# Nanobody design against an Immunity protein 35 domain-containing protein

Target, an Immunity protein 35 domain-containing protein from Streptosporangiaceae (possibly one domain of it): MNSLMEAAVALQRHQREQRDILALTRLHAALLARGLRAEWRDNNSALLVRGPNPGLPVLVTISYGGSHYCWHDDDHRHPTGDPEGAVRALADFLGR

Starting nanobody, numbered sequentially rather than by an antibody scheme: EVQLVESGGGLVQAGGSLRLSCVASGISFSKFLLAWYRQPPGNERDWVATIFGGETFFADSVKGRFTVSRDNAKNTLYLQMNSLEPEDTATYYCWDLLSNIWGQGTLVTVSS

Folding the sequences together gives this model.
């Protein structure tokens, strides 16, 4: 295995991790501003989100190459370019 | 191995200002993915601010009073705290989100 190839693979993984954490950081800030609880999970690759009322939380991850917040086994997704819209969708989901 | 060391805490009167530092070492290939948290006496850690990719985010309770900045040459994150209130009394920690490493904390006490 070429050591330059190994370094390139490691750099790409780091860049994907940074991209995903940034998207989740934007969501985290927006969730807290709306009164929802959010806790980092899975070595900071996911957010566990709770509504203001009792109920089951949801785990939010990044999928589709960084383009979407996803929850509930990818049945629900929202573009990472719109964290405020994702908060509204999550709040609606958690209110059900 | 990532290490974070906070400093700059102390006793300050309400209305005063204080600047905290977080010196990071052992970070390779990482952009700054640092956050400030605080733990008031007898309470859980609360999020204060995050700096990431040139963007900054603040908890509502500190917006307009706290700012963050960085010195990349020194691998240092700063938290400038102005208009301090007694409710800001806490141990302040920096946290690297990518490595999940916390500093040891620096105590800030704001007296009335």
């Amino acid at each position: 295995m070429n050591s330059l190839m190994e370094a390139a693979v490691a750099l790409q993984r780091h860049q994907r991790e940074q991209r995903d954490i940034l998207a989740l950081t934007r969501l985290h800030a927006a969730l807290l501003a709306r009164g929802l609880r959010a806790e980092w999970r899975d070595n900071n690759s996911a957010l566990l989100v709770r509504g203001p009322n009792p109920g089951l939380p949801v785990l939010v991850t990044i999928s589709y190459g960084g383009s979407h917040y996803c929850w509930h086994d990818d049945d629900h997704r929202h573009p990472t370019g719109d964290p405020e819209g994702a908060v509204r969708a999550l709040a609606d989901f958690l209110g059900r | 191995e990532v290490q974070l060391v906070e400093s700059g805490g102390g006793l300050v009167q309400a209305g005063g200002s204080l600047r905290l530092s977080c010196v990071a070492s052992g970070i390779s290939f990482s952009k700054f993915l640092l956050a400030w948290y605080r733990q008031p006496p007898g309470n859980e850690r609360d999020w204060v601010a995050t700096i990431f990719g040139g963007e900054t985010f603040f908890a509502d309770s500190v917006k307009g009073r706290f700012t963050v900045s960085r010195d990349n040459a020194k691998n240092t994150l700063y938290l400038q705290m102005n208009s301090l209130e007694p409710e800001d009394t806490a141990t302040y920690y920096c946290w690297d989100l990518l490595s999940n490493i916390w500093g040891q904390g620096t105590l800030v006490t704001v007296s009335s």

All structures and binding outcomes here are predictions from modeled interfaces, not measurements.

## Trial 1: S28K and L97H

The binder's S28, in CDR1, had no stable contact with the target. L97, in CDR3, lay against target I21 and W40, and its backbone hydrogen-bonded to target N44. With S28K and L97H, predicted affinity rose, and both edits were carried forward.

K28 made no lasting contact either. H97 kept the leucine's interactions, packed against N44 and added a hydrogen bond to that loop residue's backbone. Binder L33 now met target T25 and W40, and binder N100 hydrogen-bonded to N44. Histidine's flat, polar ring plausibly suits a site where hydrophobic surface meets exposed backbone, though neither edit was tested alone.

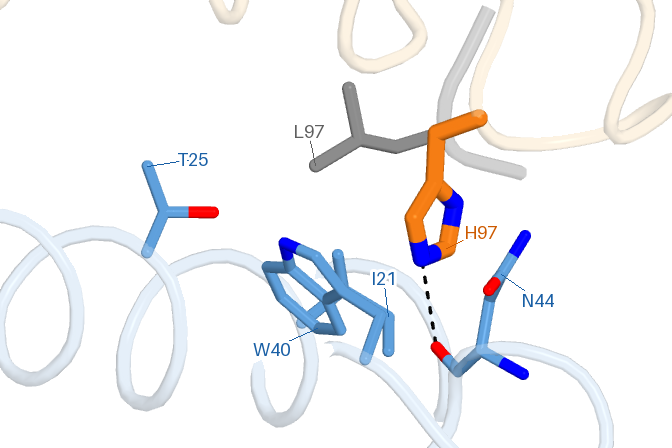
L97H beside target I21, T25, W40 and N44, with the old side chain gray, the new one orange and target residues blue. In every panel, a dashed line is a polar contact in that particular model; only those that persist from model to model count as bonds in the text.

## Trial 2: F52L and E55I

In the binder's CDR2, F52 rested on the target's helical Q18, I21 and L22, while E55 formed a salt bridge with target R26. F52L with E55I ranked far worse than the best design so far and was dropped.

The model could not place this variant reliably. Leucine covers less surface than phenylalanine, and isoleucine cannot pair with arginine's charge, so either loss could have been responsible.

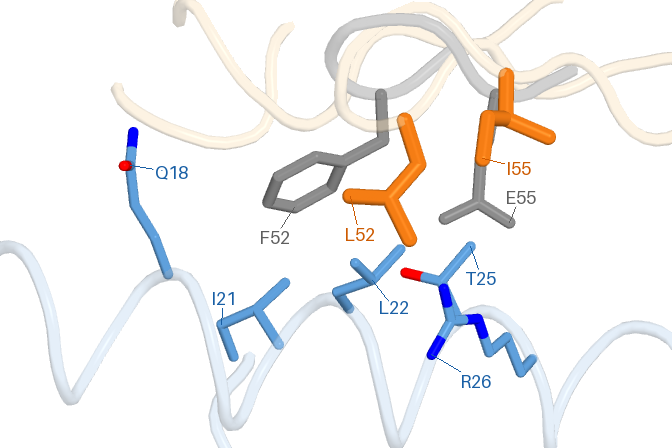
F52L and E55I, overlaid on the earlier pose, near target Q18, I21, L22 and R26.

## Trial 3: F32L and T50L

Binder F32, in CDR1, only grazed target Q18, as T50, in CDR2, did target T25. Changing both to leucine was predicted to impair binding severely, and the pair was discarded.

No dependable pose emerged. Such light contacts do not explain so large a loss, although a longer side chain at 50 may have crowded the helix.

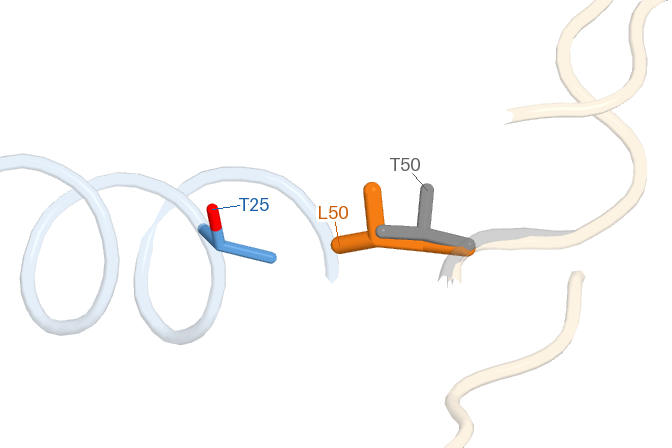
T50L, overlaid on the earlier pose, beside target T25.

## Trial 4: T50H and E55Q

The binder's T50 brushed target T25, and its E55 paired with target R26. T50H with E55Q was much less likely to bind, by the model, and was not kept.

The binding mode was uncertain. Glutamine keeps glutamate's shape without its charge, while histidine needs more room than threonine. Either a lost salt bridge or crowding would fit.

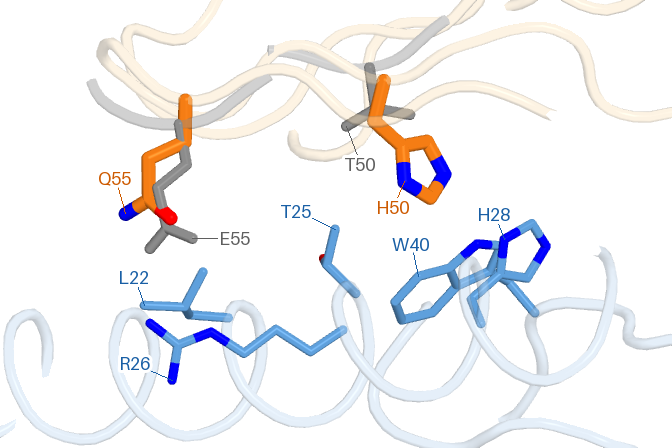
T50H and E55Q near target L22, T25, R26 and H28.

## Trial 5: F52Y and F57S

Binder F52 covered target Q18, I21 and L22, and F57, also in CDR2, covered T25, R26 and A29 farther along the helix. Predicted affinity fell sharply with F52Y and F57S, so neither was retained.

The model found no convincing complex. Serine gave up an entire ring's packing surface, and tyrosine brought a hydroxyl toward a largely nonpolar patch. Their effects could not be separated.

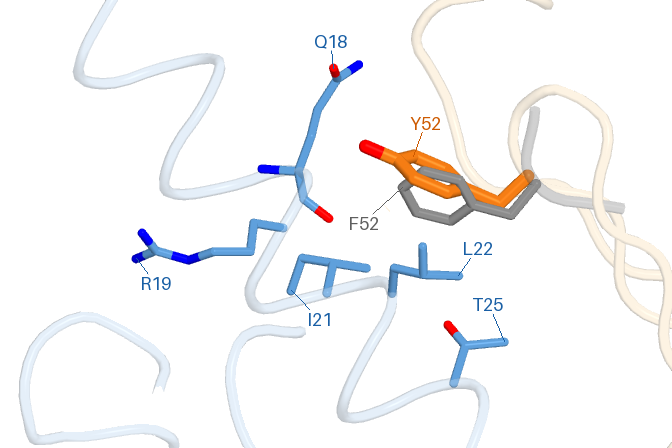
F52Y, overlaid on the earlier pose, near target Q18, I21, L22 and T25.

## Trial 6: K31S

The binder's K31, in CDR1, made only glancing contact with target Q18. K31S was predicted to improve binding and became part of the best design so far.

S31 had no persistent target contact, so no new interaction explained the gain. Removing a long, flexible, positive side chain near an arginine-rich helix may have helped.

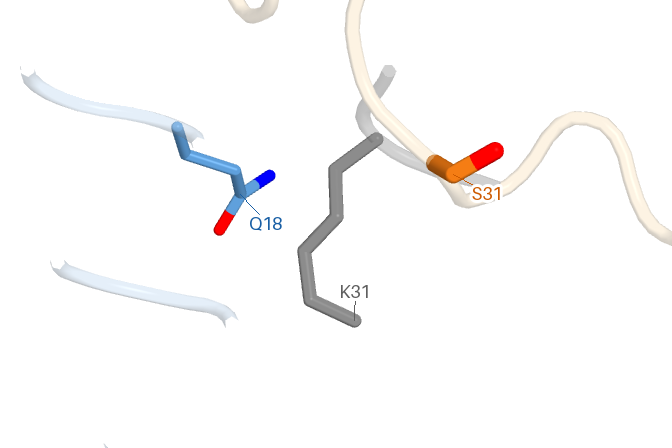
K31S beside target Q18.

## Trial 7: H97L and N100Q

Binder H97 packed against target I21, W40 and N44 and hydrogen-bonded with N44, as did its CDR3 neighbor N100. H97L with N100Q ranked far worse and was set aside.

No trustworthy pose was obtained. Leucine's side chain cannot hydrogen-bond, and glutamine carries its amide farther out than asparagine, so both edits could have disturbed the hold on the target's loop.

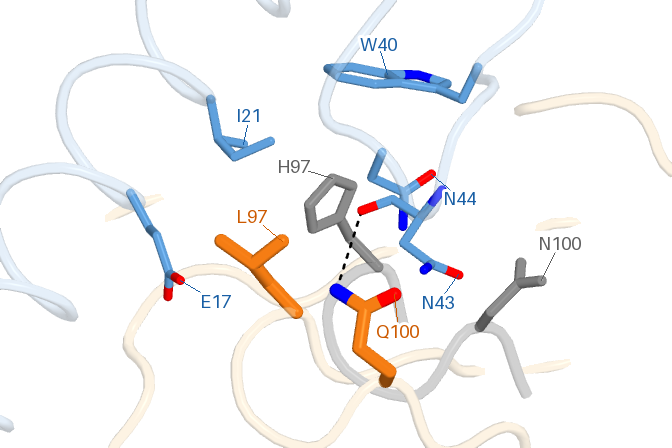
H97L and N100Q near target I21, W40, N43 and N44.

## Trial 8: L33F and W95L

The binder's L33, in CDR1, leaned on the target's strand residue W40, and W95, in CDR3, met W40 and N44. L33F with W95L left predicted affinity about unchanged, and the best design so far stood.

F33 reached target I21, W40 and N44, whereas L95 made no lasting contact. Binder T50 and E55 gained packing on target T25 and L22, respectively, but binder F32 left Q18. H97 lost I21 and traded its hydrogen bond to N44's backbone for another to that residue. The new ring at 33 may have compensated for the one removed at 95.

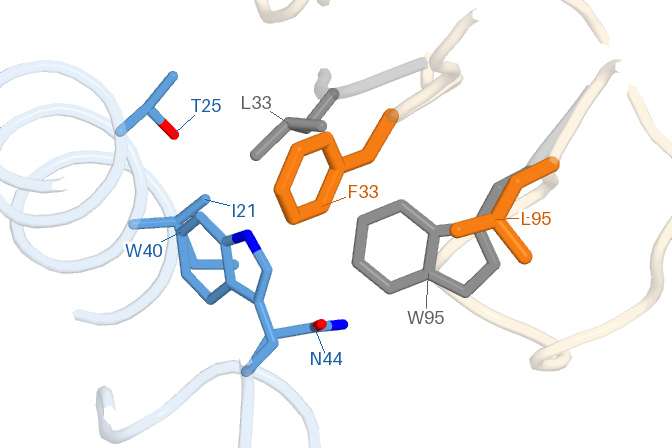
L33F and W95L near target I21, T25, W40 and N44.

## Trial 9: F32Y and F52K

Binder F32 now lay against target Q18, and F52 against Q18, I21 and L22. The model judged F32Y with F52K far less likely to bind, and the variant was abandoned.

Its placement was unreliable. Lysine put a charge against hydrophobic residues on an already positive helix, which seems the harsher change, but the added hydroxyl at 32 could also have contributed.

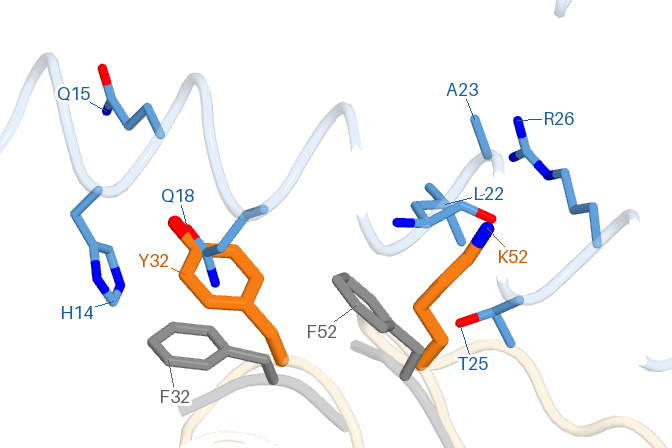
F32Y and F52K, overlaid on the earlier pose, near target Q15, Q18, L22 and R26.

## Trial 10: F32R and H97L

The binder's F32 touched target Q18, while H97 spanned I21, W40 and N44, hydrogen-bonding with the last. F32R with H97L caused a steep fall in predicted affinity and was rejected.

R32 found no stable partner, though the backbone of binder S31 gained a hydrogen bond to Q18. L97 still met W40 and N44 but lost I21 and the hydrogen bonds. Binder W95 and N100 also lost their contacts with N44. A looser grip on that loop probably mattered, perhaps compounded by arginine's charge.

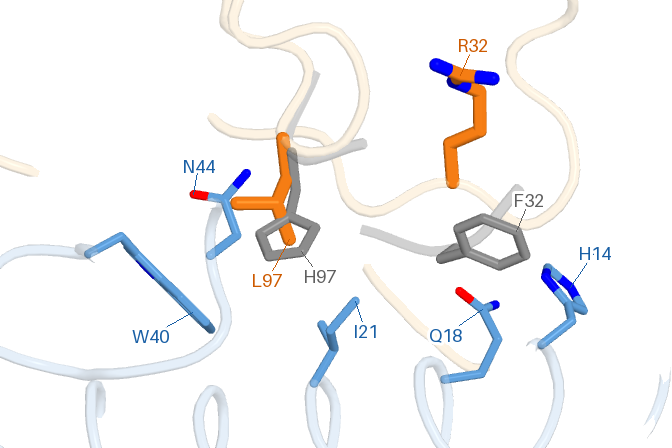
F32R and H97L near target Q18, I21, W40 and N44.

## Trial 11: L33T

Binder L33 sat against target W40. On its own, L33T ranked far worse and was not adopted.

T33 no longer reached W40 and only skimmed target I21 and T25. Threonine was probably too short and polar to fill the space beside the tryptophan.

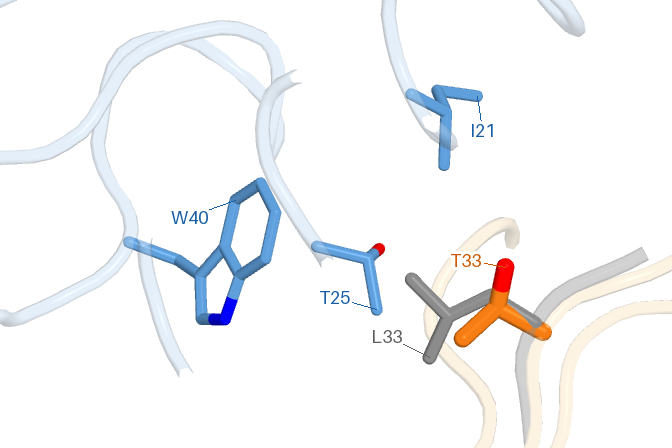
L33T near target I21, T25 and W40.

## Trial 12: F32L and F57W

The binder's F32 contacted target Q18, and F57 lay across T25, R26 and A29. F32L with F57W ranked about level with the best design so far and did not replace it.

L32 still packed on Q18. W57 kept the phenylalanine's contacts and extended to target L22, while the binder's framework E44 gained a salt bridge with target R37. Both sites apparently accepted another hydrophobic side chain, though opposing effects may have canceled. This also cast suspicion on T50L in trial 3.

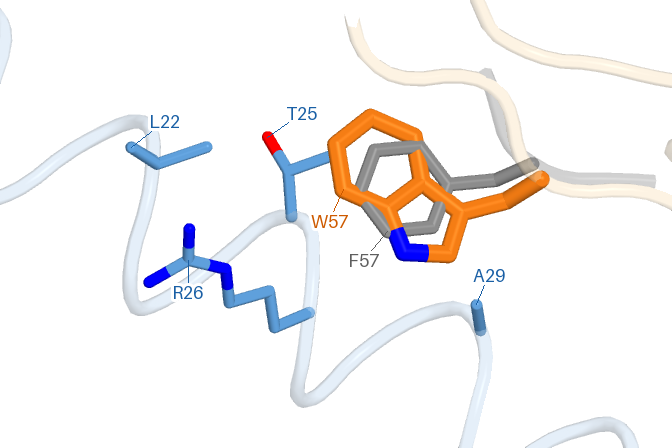
F57W near target L22, T25, R26 and A29.

## Trial 13: H97V

Binder H97 combined packing on target I21, W40 and N44 with hydrogen bonds to N44. H97V was predicted to impair binding greatly, so histidine stayed.

The model settled on no clear pose. This single edit showed that the position mattered, probably because short, branched valine offers neither the ring's reach nor its polar atoms.

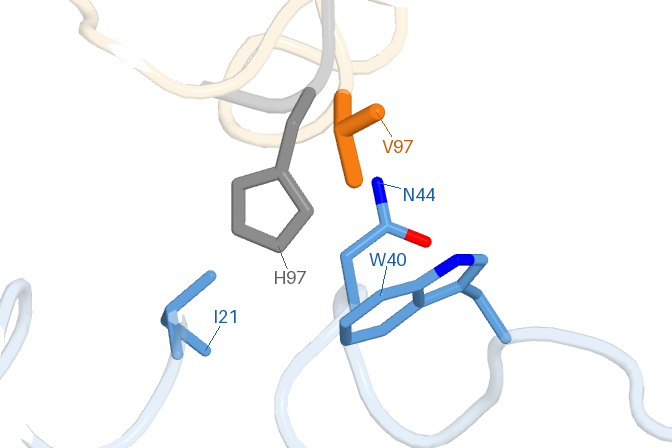
H97V, overlaid on the earlier pose, near target I21, W40 and N44.

## Trial 14: L33S and H97T

The binder's L33 and H97 both touched target W40, with H97 also engaging I21 and N44. Predicted affinity fell far with L33S and H97T, and both were dropped.

No credible complex was modeled. Each edit shrank a side chain beside W40, and hydroxyl groups were probably poor substitutes for the lost packing.

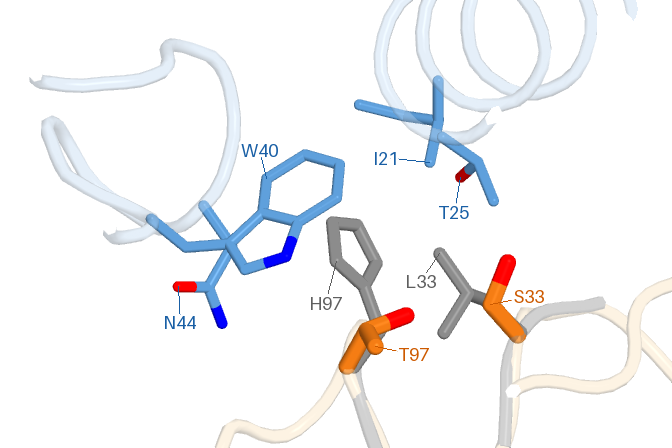
L33S and H97T, overlaid on the earlier pose, near target I21, T25, W40 and N44.

## Trial 15: L33Y

Binder L33 provided nonpolar contact with target W40. L33Y made binding far less likely, by the model, and leucine remained.

The pose was uncertain. Phenylalanine had been tolerated here, but only alongside W95L. Tyrosine may have lacked room with binder W95 still present, or its hydroxyl may have been buried without a partner.

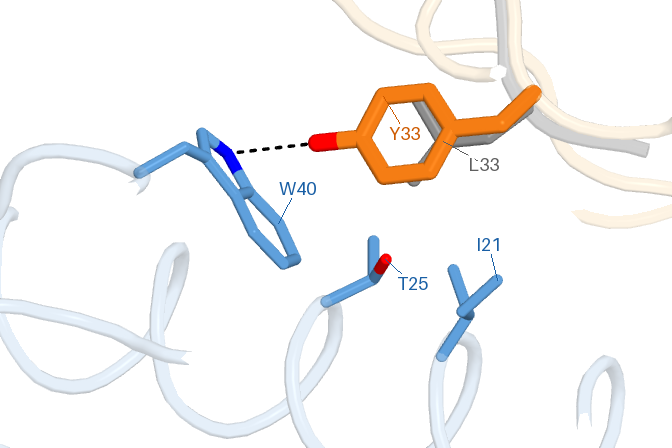
L33Y near target I21, T25 and W40.

## Trial 16: E55D and H97K

The binder's E55 formed its salt bridge with target R26, and H97 met I21, W40 and N44. E55D with H97K ranked far worse and went no further.

The model could not position the variant with confidence. Aspartate keeps the charge but may have fallen short of R26, while lysine replaced a rigid ring with a flexible, charged chain. Either could explain the loss.

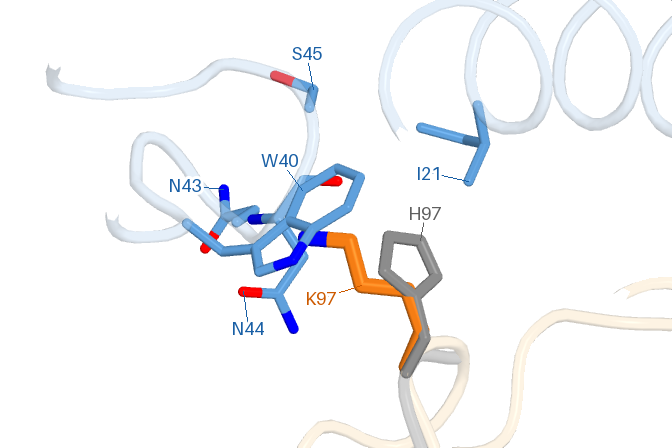
H97K, overlaid on the earlier pose, near target I21, W40 and N44.

## Trial 17: G54S and L98S

Neither binder G54, in CDR2, nor L98, in CDR3, touched the target consistently. G54S with L98S raised predicted affinity, and both joined the best design so far.

Neither serine made a stable contact, leaving the gain unexplained by the interface. Replacing glycine may have steadied CDR2, or removing an unused hydrophobic side chain may have helped CDR3.

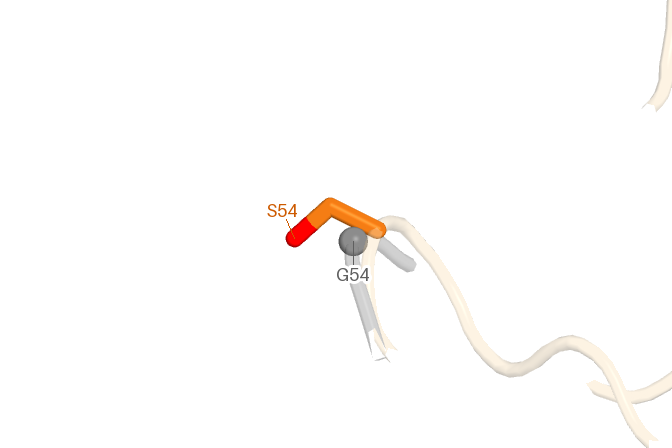
G54S, with no target residue close enough to be drawn.

## Trial 18: E55L and H97Y

Binder E55 now packed on target L22 besides pairing with R26, and H97 still held I21, W40 and N44. E55L with H97Y was predicted to impair binding heavily and was not carried forward.

Y97 reproduced the histidine's packing and hydrogen bonds. L55 kept L22 but lost the salt bridge, and binder L33 lost W40. The missing charge pair is a plausible cause, although the larger ring at 97 may have displaced L33.

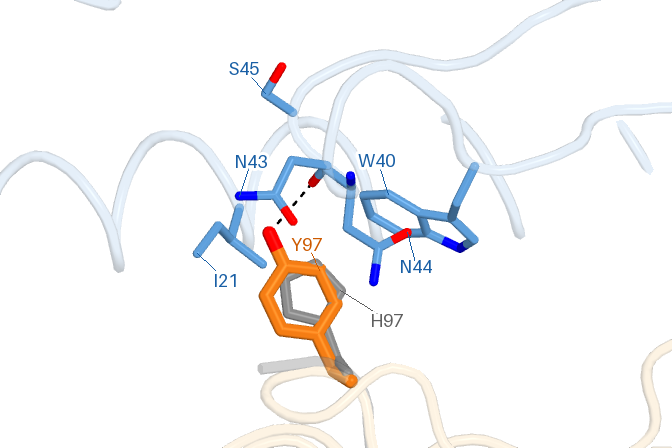
H97Y near target I21, W40, N43 and N44.

## The best design and what the target favors

The best design overall came from trial 17. It carried S28K, K31S, G54S, L97H and L98S, ranked far better than the start and had a confidently predicted interface.

Final sequence: EVQLVESGGGLVQAGGSLRLSCVASGIKFSSFLLAWYRQPPGNERDWVATIFGSETFFADSVKGRFTVSRDNAKNTLYLQMNSLEPEDTATYYCWDHSSNIWGQGTLVTVSS

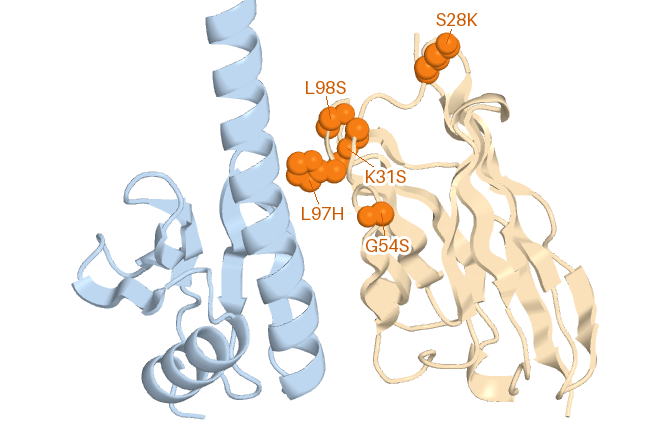
The final complex, with the target pale blue, the binder pale orange and side chains that differ from the start as orange spheres.

Along the target's helix, the predictions favor broad hydrophobic cover: binder F52 on Q18, I21 and L22, phenylalanine or possibly tryptophan at 57 on T25, R26 and A29, and phenylalanine or possibly leucine at 32 on Q18. They also favor glutamate at 55 opposite R26 and a small residue at 50, although positions 50, 52 and 55 were only ever changed in paired edits.

Around target W40 and N44, they favor binder H97, which both packs and hydrogen-bonds, supported by L33, W95 and N100. Moving the aromatic bulk from 95 to 33 was roughly neutral. The unedited framework completed the modeled interface, with binder W47 on target H28, A29 and L32, binder D60 on target A33, and binder E44 paired with target R37.

The predictions argue against small or aliphatic residues at 97, small or hydroxyl-bearing ones at 33, and probably positive charges at 32 or 52. They favor keeping the core contacts while exploring nearby loop positions, where serine at 31, and at 54 and 98 together, improved predicted binding without steadily touching the target.